Mutating an antibody Fv against a DUF1905 protein

Target, the DUF1905 domain-containing protein from Micrococcales (residues unprefixed): MSIQTGPTDWQFTGAIGVDVKGDVWSCVEVPGSVEAFGTGRSVKVVATVDDQPWTGGLMPTGTGGHMLSVSAKLRKRLGKEIGDEVTVRITERLT

Starting Fv (heavy chain H: and light chain L:, each numbered sequentially): VH: QVQLVQSGAEVKKPGASVKVSCKAFGYTFTKGSMHWVRQAPGQGLEWVGWINPNNGKTNYAQKFQGRVTMTRDTSISTAYMELSRLRSDDTAVYYCARLDHSEDFKEIWGQGTMVTVSS VL: DIQMTQSPSSVSASVGDRVTIACRASESVRYLVNWYQQRPGKAPQLLIYADDFLQSGVPSRFSGSGSGTDFTLTINSLQPEDFATYYCQQTDGKADTFGGGTKLEIK

Co-folded model of the target and the binder:
């Protein structure tokens, strides 16, 4: 049942903002990611964030999951900031 | 240009306090934690603590709890580290650094401040 | 605070060699391990963050791997500029503790 490398279609919504030891990072938590990917290690993916292209690594969190970084450039393009909700669609697992 | 500029070298006697400043240039000071790391001559890196410059929240290594105070002044984009009850083994270079890693941040270290504690 | 035990404390190697540097955490750190390079007289520089993410501008001969309590930095095909001191750091615990360092010297 875990997502294998190659094409996939996994979508979720989440707010921008992850608390990392009291500092709020501009990231979105990936819900249930360890179970979905079968690993706590970084996972590289192809995705969209609010239909904008995104490719990169899902970073391990300090809480046993992963997070997706929403860069300042992407936030400006979306017109969004920390606290705002985005839709993430993962279309390929590269690792 | 993005940089961190620290105050100059200090010579102190045991029992005194030192306050090192770290002024940020070229980025929004309140975005990203400010870390303090020291290095005694010929020795390794030692993490002292961090401050969130937006809200002033701090986190210190257990070794320094009770002797270190980290503060900031957002109006002049400056972080401070004060270490009290100095002793000779506090002699070190003290670095401020922005070490939070994301696509938006690039790691930045200050030039370091030598603090010498001698009688 | 989580302790990071780094080994070896020094290693002698030649240009072109493969070198592996190890860190062991006193408890599991969930892949939140960074690696830094420090040349004499300079501030440290980040090489690898969050276990195996390579910092921008860092050559691909550097790699990180590990799990649980055991982490490694590997340098393939050493270059003259790689002779420096290397530090691991964990960022999972309350304190962001460093390992004791590994000095990489030219043989």
């Amino acid at each position: 049942m875990s997502i294998q490398t190659g094409p996939t279609d996994w979508q979720f919504t989440g707010a921008i903002g992850v608390d990392v030891k009291g500092d709020v990072w501009s990231c979105v938590e990936v819900p249930g990611s360890v179970e979905a990917f079968g690993t706590g290690r970084s996972v590289k993916v192809v995705a969209t964030v609010d239909d904008q292209p995104w490719t990169g690594g899902l970073m391990p969190t300090g809480t046993g999951g992963h997070m997706l970084s929403v860069s300042a450039k992407l936030r400006k393009r979306l017109g969004k900031e920390i606290g705002d909700e985005v839709t993430v669609r993962i279309t390929e697992r590269l690792t | 240009q993005v940089q961190l500029v620290q105050s100059g070298a200090e010579v102190k006697k045991p029992g005194a306090s030192v306050k090192v400043s770290c002024k940020a240039f070229g980025y929004t000071f309140t975005k990203g934690s400010m870390h303090w790391v020291r290095q005694a001559p010929g020795q390794g890196l030692e993490w002292v603590g961090w401050i969130n410059p937006n809200n002033g929240k701090t986190n210190y290594a257990q070794k320094f709890q009770g002797r270190v105070t980290m503060t900031r002044d957002t109006s002049i984009s400056t972080a401070y580290m004060e270490l009290s009850r100095l002793r000779s083994d506090d002699t070190a270079v003290y670095y401020c650094a922005r070490l939070d890693h994301s696509e938006d941040f690039k790691e930045i270290w200050g030039q370091g401040t030598m603090v010498t504690v001698s009688s | 605070d989580i302790q990071m035990t780094q080994s070896p404390s020094s290693v002698s190697a030649s240009v072109g060699d493969r070198v592996t540097i190890a860190c062991r955490a006193s408890e599991s750190v969930r892949y939140l391990v960074n690696w830094y390079q420090q040349r004499p007289g300079k501030a440290p520089q980040l090489l690898i963050y969050a276990d195996d993410f390579l910092q921008s501008g860092v050559p691909s001969r550097f790699s990180g791997s590990g799990s649980g309590t055991d982490f490694t930095l590997t340098i393939n095909s050493l270059q003259p500029e790689d002779f420096a001191t290397y530090y691991c750091q964990q960022t999972d615990g309350k304190a962001d503790t460093f390992g004791g360092g590994t000095k990489l010297e030219i043989k």

All structures and binding outcomes here are predictions, with no experimental measurements behind them.

1. Q: How is L:F53Y+L:T91Q expected to affect complex formation? A: It is predicted to be strongly disfavoured. In the starting design, our baseline, L:F53 lies against S42, G57 and M59, and the backbone of L:T91 hydrogen-bonds to K21. The mutations add a hydroxyl to the ring and lengthen a polar side chain. The variant cannot be placed reliably on the target, so the cause stays open.

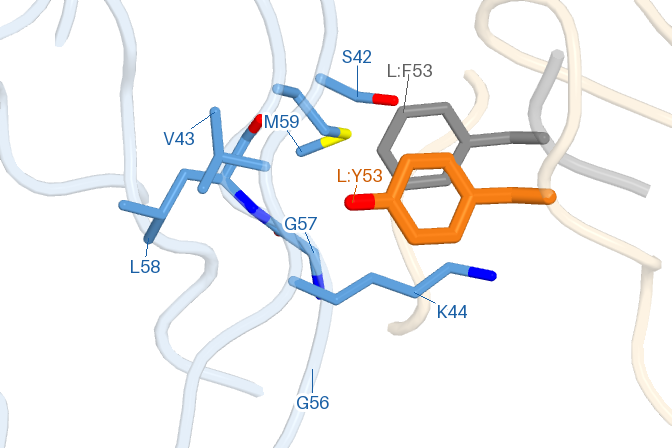
L:F53Y near target S42, G57 and M59, with the old side chain gray, the new one orange and target residues blue. In every panel, a dashed line is a polar contact in that particular model; only those that persist from model to model count as bonds in the text.

2. Q: Before L:D51A goes on the order sheet, is it predicted to hurt binding? A: Yes, badly. L:D51 in CDR-L2 forms a salt bridge with R41, which alanine cannot make, and no dependable bound arrangement emerges. As the only mutation, it suggests that this carboxylate is an important anchor.

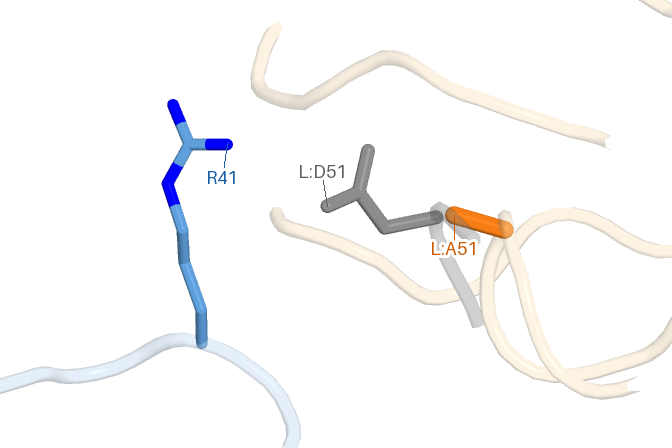
L:D51A beside target R41.

3. Q: Is the binder improved by H:S102E? A: It appears so: predicted binding improves, and this becomes the baseline. The CDR-H3 serine has no lasting contact, whereas glutamate forms a salt bridge with R75 and a backbone-to-backbone hydrogen bond with A72. H:L99, H:H101 and H:F105 take over from H:D100 against W25, and H:D100 no longer sits near the like-charged D23. Better charge pairing and packing probably outweigh the lost bond from H:D104 to S26.

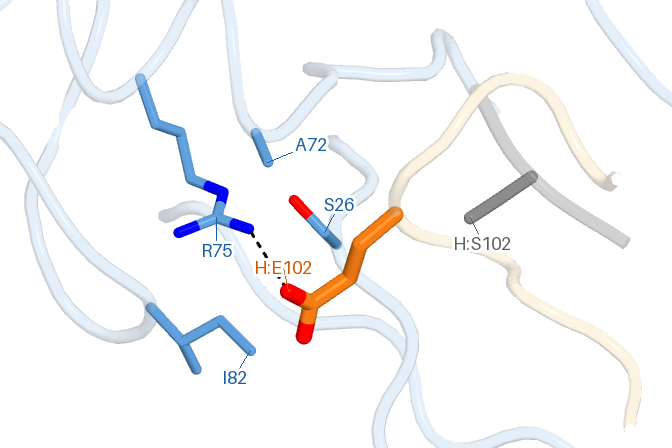
H:S102E near target A72 and R75, with the old binder laid onto the new pose.

4. Q: Would L:R30K+L:D52E help or hurt the interaction? A: Hurt, by prediction. L:K30 still rests on G62 but lacks arginine's hydrogen bond to that backbone. L:E52 keeps the salt bridge to R41 and the bond to S42 but loses K44, while neighbouring L:D51 loses its bond to the S42 backbone. Both mutations conserve charge, so altered geometry is the likely cost, though either could be responsible.

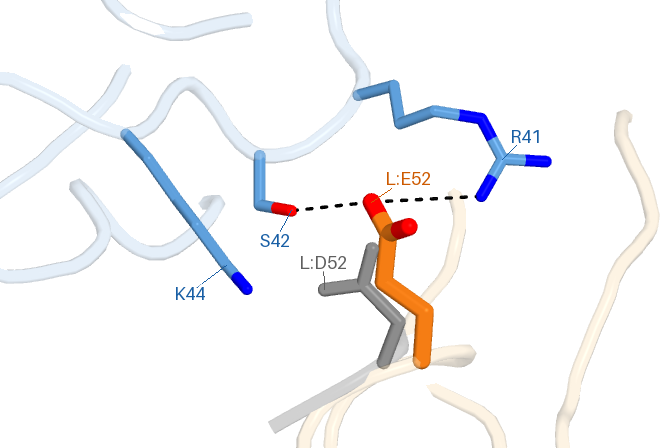
L:D52E among target R41, S42 and K44.

5. Q: Does H:S33R+L:D92E bind less or more avidly than the baseline? A: Less avidly, as modelled. H:S33 hydrogen-bonds through its backbone to D23; arginine instead lies against K21, bringing positive charges together. H:E102 also loses its backbone bond with A72. Position L:92 only grazes K21 and G62 with either acid, making the arginine the likelier, though unproven, cause.

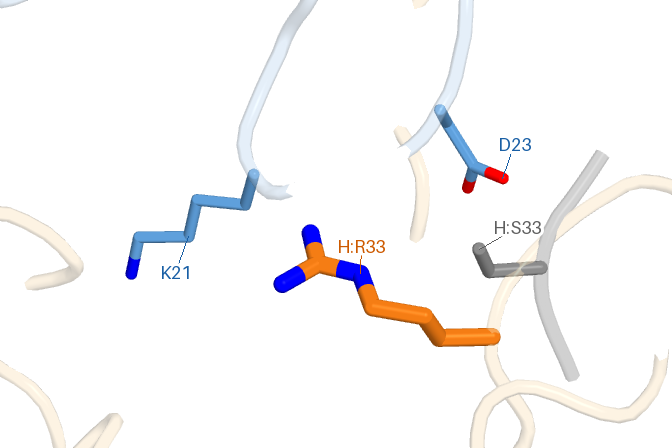
H:S33R beside target K21 and D23.

6. Q: Does H:H101F+L:Y49L leave affinity intact? A: No, predicted affinity drops steeply. Phenylalanine preserves contact with W25 and gains a bond from its backbone to S69, but histidine's hydrogen bonds to the V24 and S26 backbone disappear. Framework residue L:L49 meets M59 more fully than tyrosine does, yet L:D51 loses its bond to the S42 backbone and L:D52 its bridge to K44. Lost polar contacts on either chain could explain the drop.

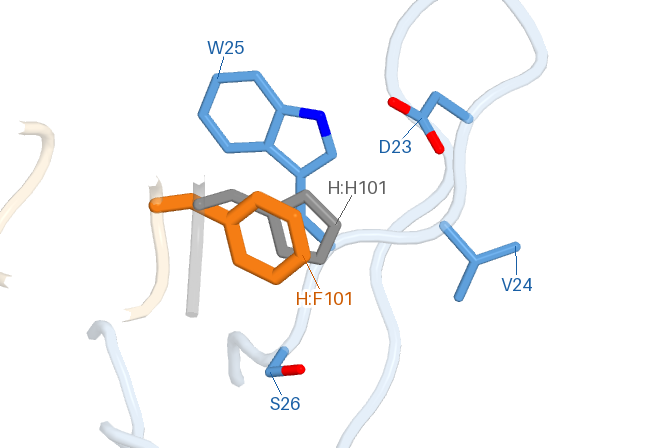
H:H101F alongside target V24, W25 and S26.

7. Q: What should H:N52V+L:D52M do to complex formation? A: It is predicted to be favoured, and both mutations join the baseline. H:V52 sits against D23, and H:N55 takes over the old asparagine's hydrogen bond to the G22 backbone. L:M52 exchanges salt bridges to R41 and K44 and a hydrogen bond to S42 for packing against S42. Meanwhile the backbones of L:V29 and L:R30 gain bonds to R41 and G62, respectively. These may repay the lost bridges, but neither mutation can be credited alone.

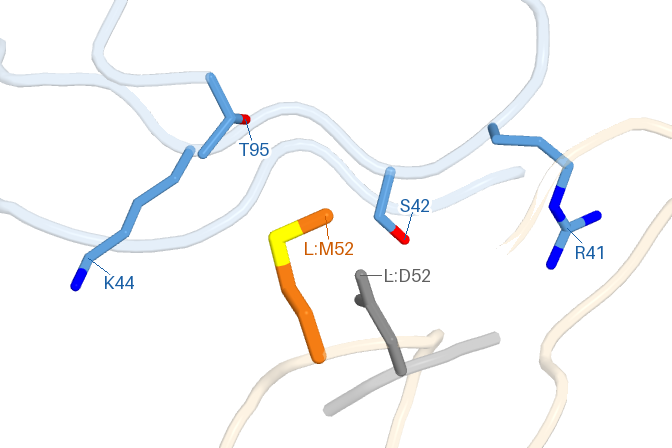
L:D52M with target R41, S42, K44 and T95.

8. Q: Before we order L:R30G, should we expect binding to suffer? A: Yes, predicted binding weakens. L:R30 in CDR-L1 nestles against G62 and pairs with it backbone to backbone; glycine holds no steady contact, and L:V29 loses its bond to R41. Glycine has the backbone atoms needed for bonding, so the missing side chain and added flexibility probably unsettle the loop.

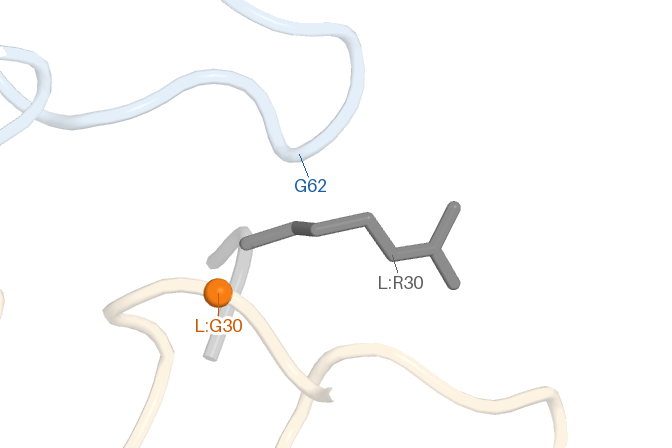
L:R30G next to target G62.

9. Q: Does H:N59W+L:G93I make a better binder? A: The prediction says so, and the pair is carried forward. H:N59 merely brushes K21, whereas tryptophan lies against it and hydrogen-bonds to its backbone. An indole suits lysine's long hydrocarbon stem and also supplies a hydrogen-bond donor. H:W50 gains a bond to the K21 backbone, H:S33 bonds to D23, and H:V52 meets G22. L:I93 skims K21 and G62, where glycine has no stable contact. Tryptophan looks the larger contributor, but is not tested alone.

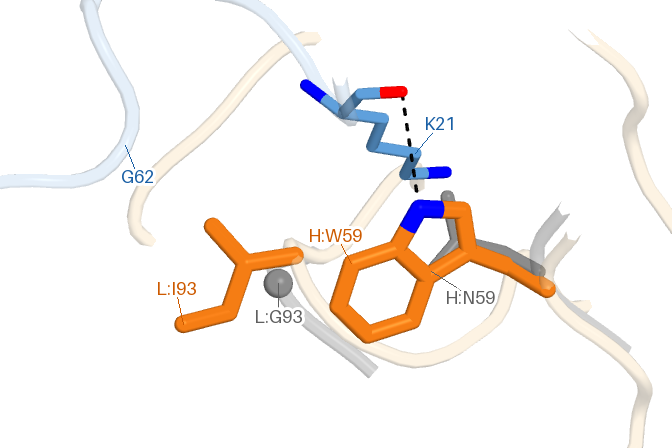
H:N59W+L:G93I around target K21 and G62.

10. Q: Would H:S33D help or hurt? A: It is predicted to hurt severely. The serine hydrogen-bonds to D23, and aspartate would put a negative charge beside that acid. Repulsion is plausible, although the modelled complex is too uncertain to show it. Together with the arginine variant, this suggests that a site near both K21 and D23 prefers a small, neutral residue.

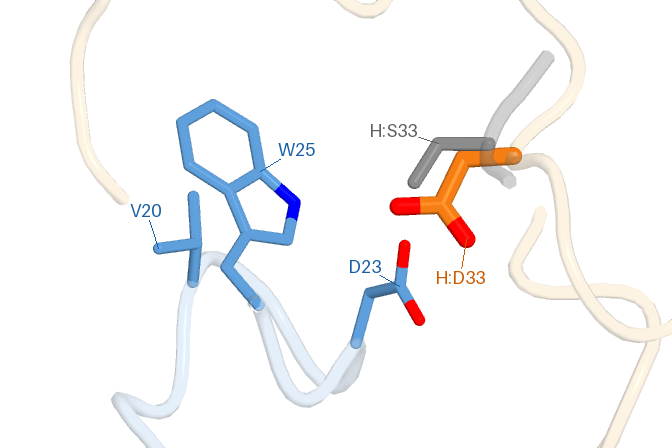
H:S33D near target V20, D23 and W25, with the variant laid onto the earlier design's pose.

11. Q: Is H:H101M+L:A50H expected to bind less or more avidly than the baseline? A: Far less avidly, by prediction. H:M101 gives up histidine's bonds to the V24 and S26 backbone and its packing with W25, leaving a glancing contact with M59. L:H50 still meets M59 but lacks alanine's backbone bond to S42. The binder also shifts on the target and loses contacts around K21 to D23, so the damage cannot be assigned to one site.

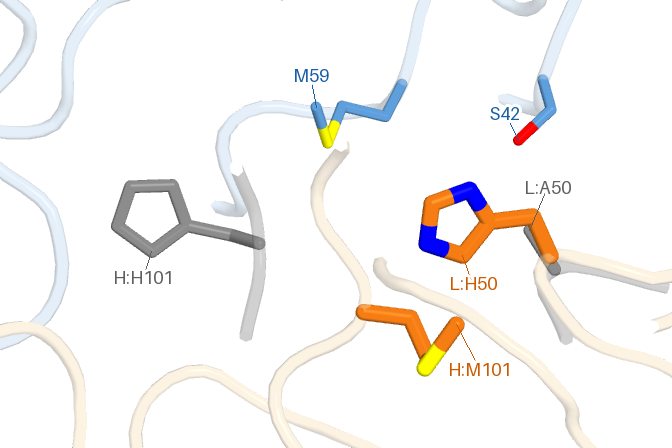
H:H101M+L:A50H with target S42 and M59, the old binder laid onto the new pose.

12. Q: Is affinity preserved with L:M52S? A: No, computed affinity falls. Methionine leans on S42, while the shorter serine makes no persistent contact. Nothing else changes at the interface, which suggests that methionine's reach and packing are useful in themselves.

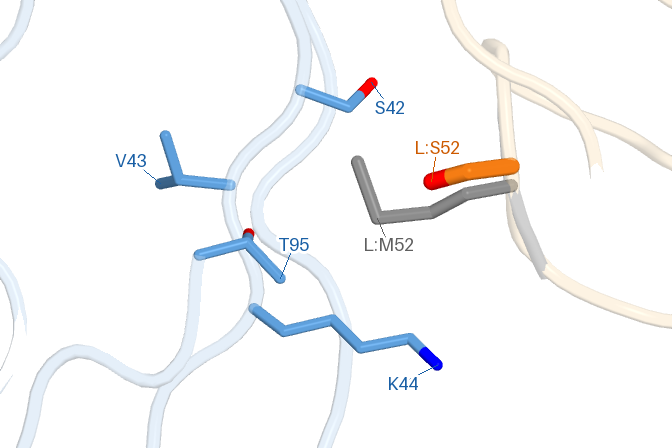
L:M52S near target S42, V43, K44 and T95.

13. Q: What is the forecast for complex formation with L:Y49R? A: It is predicted to be heavily disfavoured. In this baseline the framework tyrosine rests against M59, which arginine hardly contacts. A flexible, charged side chain is probably a poor substitute for a ring beside methionine. The effects extend to the heavy chain, where H:W50 and H:H101 lose their bonds to the backbones of K21 and S26, respectively.

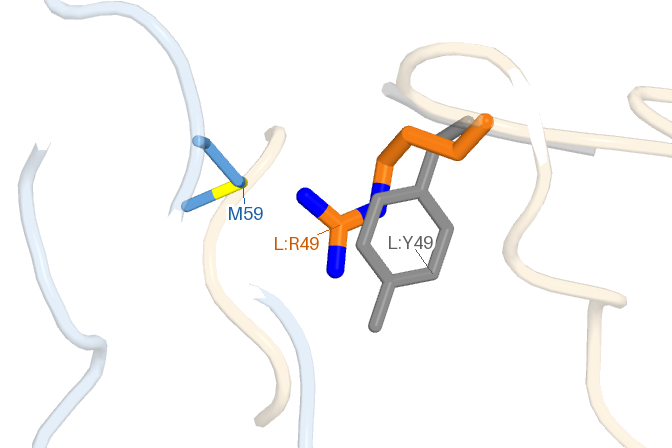
L:Y49R beside target M59.

14. Q: If H:G32N+H:H101Y goes on the order sheet, is binding likely to suffer? A: Yes, it suffers in the prediction. Position H:32 stays at the fringe of D23 either way. H:Y101 only skirts W25 and M59, without histidine's bonds to V24 and S26, and the bond from H:S33 to D23 also goes. The larger ring may not fit where histidine does, although a cost from replacing glycine cannot be excluded.

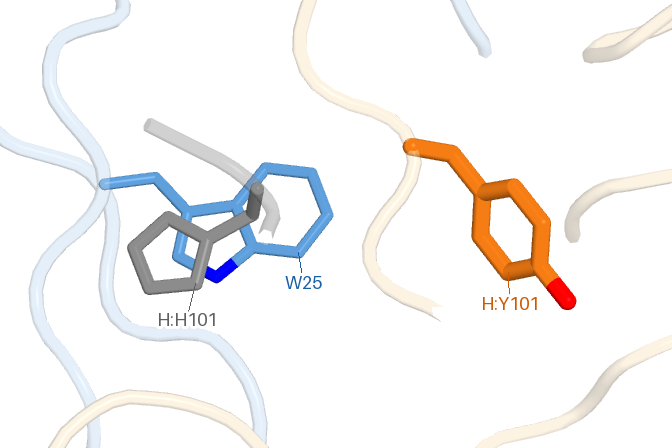
H:H101Y near target W25, with the old binder laid onto the new pose.

15. Q: Is the binder improved by L:Y31R+L:I93V? A: It appears not; predicted binding is about the same, so neither mutation is kept. L:R31 retains tyrosine's backbone bond to R41 and its contacts with T61 and G62, but loses V20 and P60 and approaches the like-charged K21. H:S33 loses its bond to D23. L:V93 sits more snugly on G62 than isoleucine and may compensate, but the contacts do not fully explain the tie.

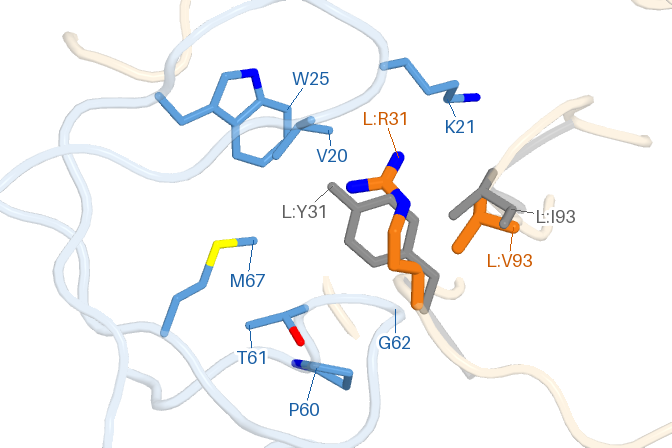
L:Y31R+L:I93V among target V20, K21, P60, T61 and G62.

16. Q: Would L:R30L help or hurt the interaction? A: Neither, really, as modelled, and the baseline keeps arginine. Leucine preserves both the packing against G62 and the backbone-to-backbone bond. Set beside the glycine result, this implies that the position needs a side chain that supports those contacts, while positive charge is dispensable.

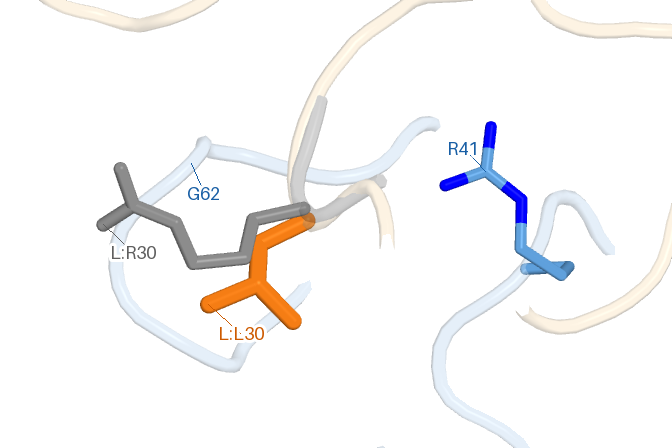
L:R30L with target R41 and G62.

17. Q: Would L:R30Y+L:D51Y bind less or more avidly than the baseline? A: Much less avidly, according to the prediction. L:Y30 touches target G62 and G64 but loses the backbone pairing with G62. L:Y51 lies against R41 and S42 and hydrogen-bonds to R41, yet forfeits aspartate's salt bridge and its bonds to S42. That echoes L:D51A, although the tyrosine at L:30 may share the blame.

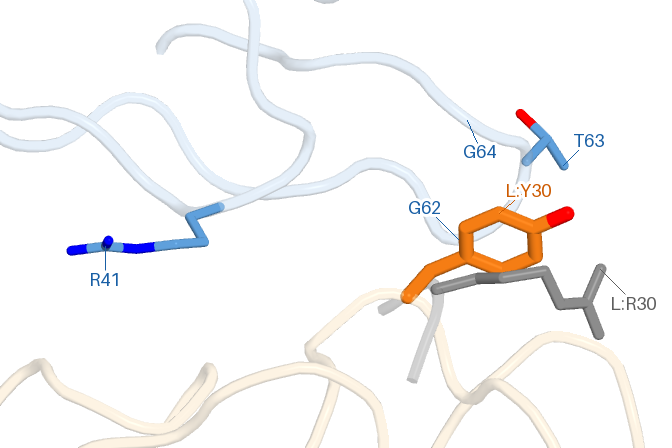
L:R30Y near target R41, G62, T63 and G64.

The best design overall is variant 9, which carries H:N52V+H:N59W+H:S102E+L:D52M+L:G93I. It is predicted to bind far better than the start, with a confidently modelled interface.

Final Fv: VH: QVQLVQSGAEVKKPGASVKVSCKAFGYTFTKGSMHWVRQAPGQGLEWVGWIVPNNGKTWYAQKFQGRVTMTRDTSISTAYMELSRLRSDDTAVYYCARLDHEEDFKEIWGQGTMVTVSS VL: DIQMTQSPSSVSASVGDRVTIACRASESVRYLVNWYQQRPGKAPQLLIYADMFLQSGVPSRFSGSGSGTDFTLTINSLQPEDFATYYCQQTDIKADTFGGGTKLEIK

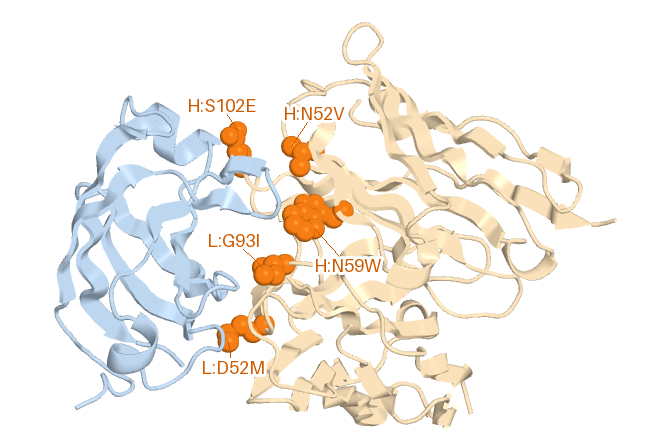
The whole final complex, with the target pale blue, the binder pale orange and side chains that differ from the start as orange spheres.

The predictions favour acids placed against the target's basic residues: aspartate at L:51 for R41 and glutamate at H:102 for R75, each supported by a single mutation. L:D96 likewise pairs with K21, though it is never varied. Around K21, the favoured design has tryptophans at H:50 and H:59 that combine packing with bonds to the target's backbone, and a small, neutral serine at H:33 facing D23.

They also favour ring and aliphatic packing around W25 and M59, supplied by H:L99, H:F105, L:L32 and L:Y49. Histidine at H:101 appears especially well suited because it meets W25 while bonding to the neighbouring backbone; every variant replacing it fares worse, although each carries a second mutation. Near S42, L:F53 provides packing and methionine is preferred to serine at L:52. At L:30, either arginine or leucine supports the backbone pairing with G62.

The changes to avoid, as predicted, are removing the acid at L:51, putting a charge at H:33, placing arginine at L:49 and trimming L:30 to glycine. Even substitutions that conserve charge or aromatic character deserve caution wherever a hydrogen bond to the target's backbone is at stake.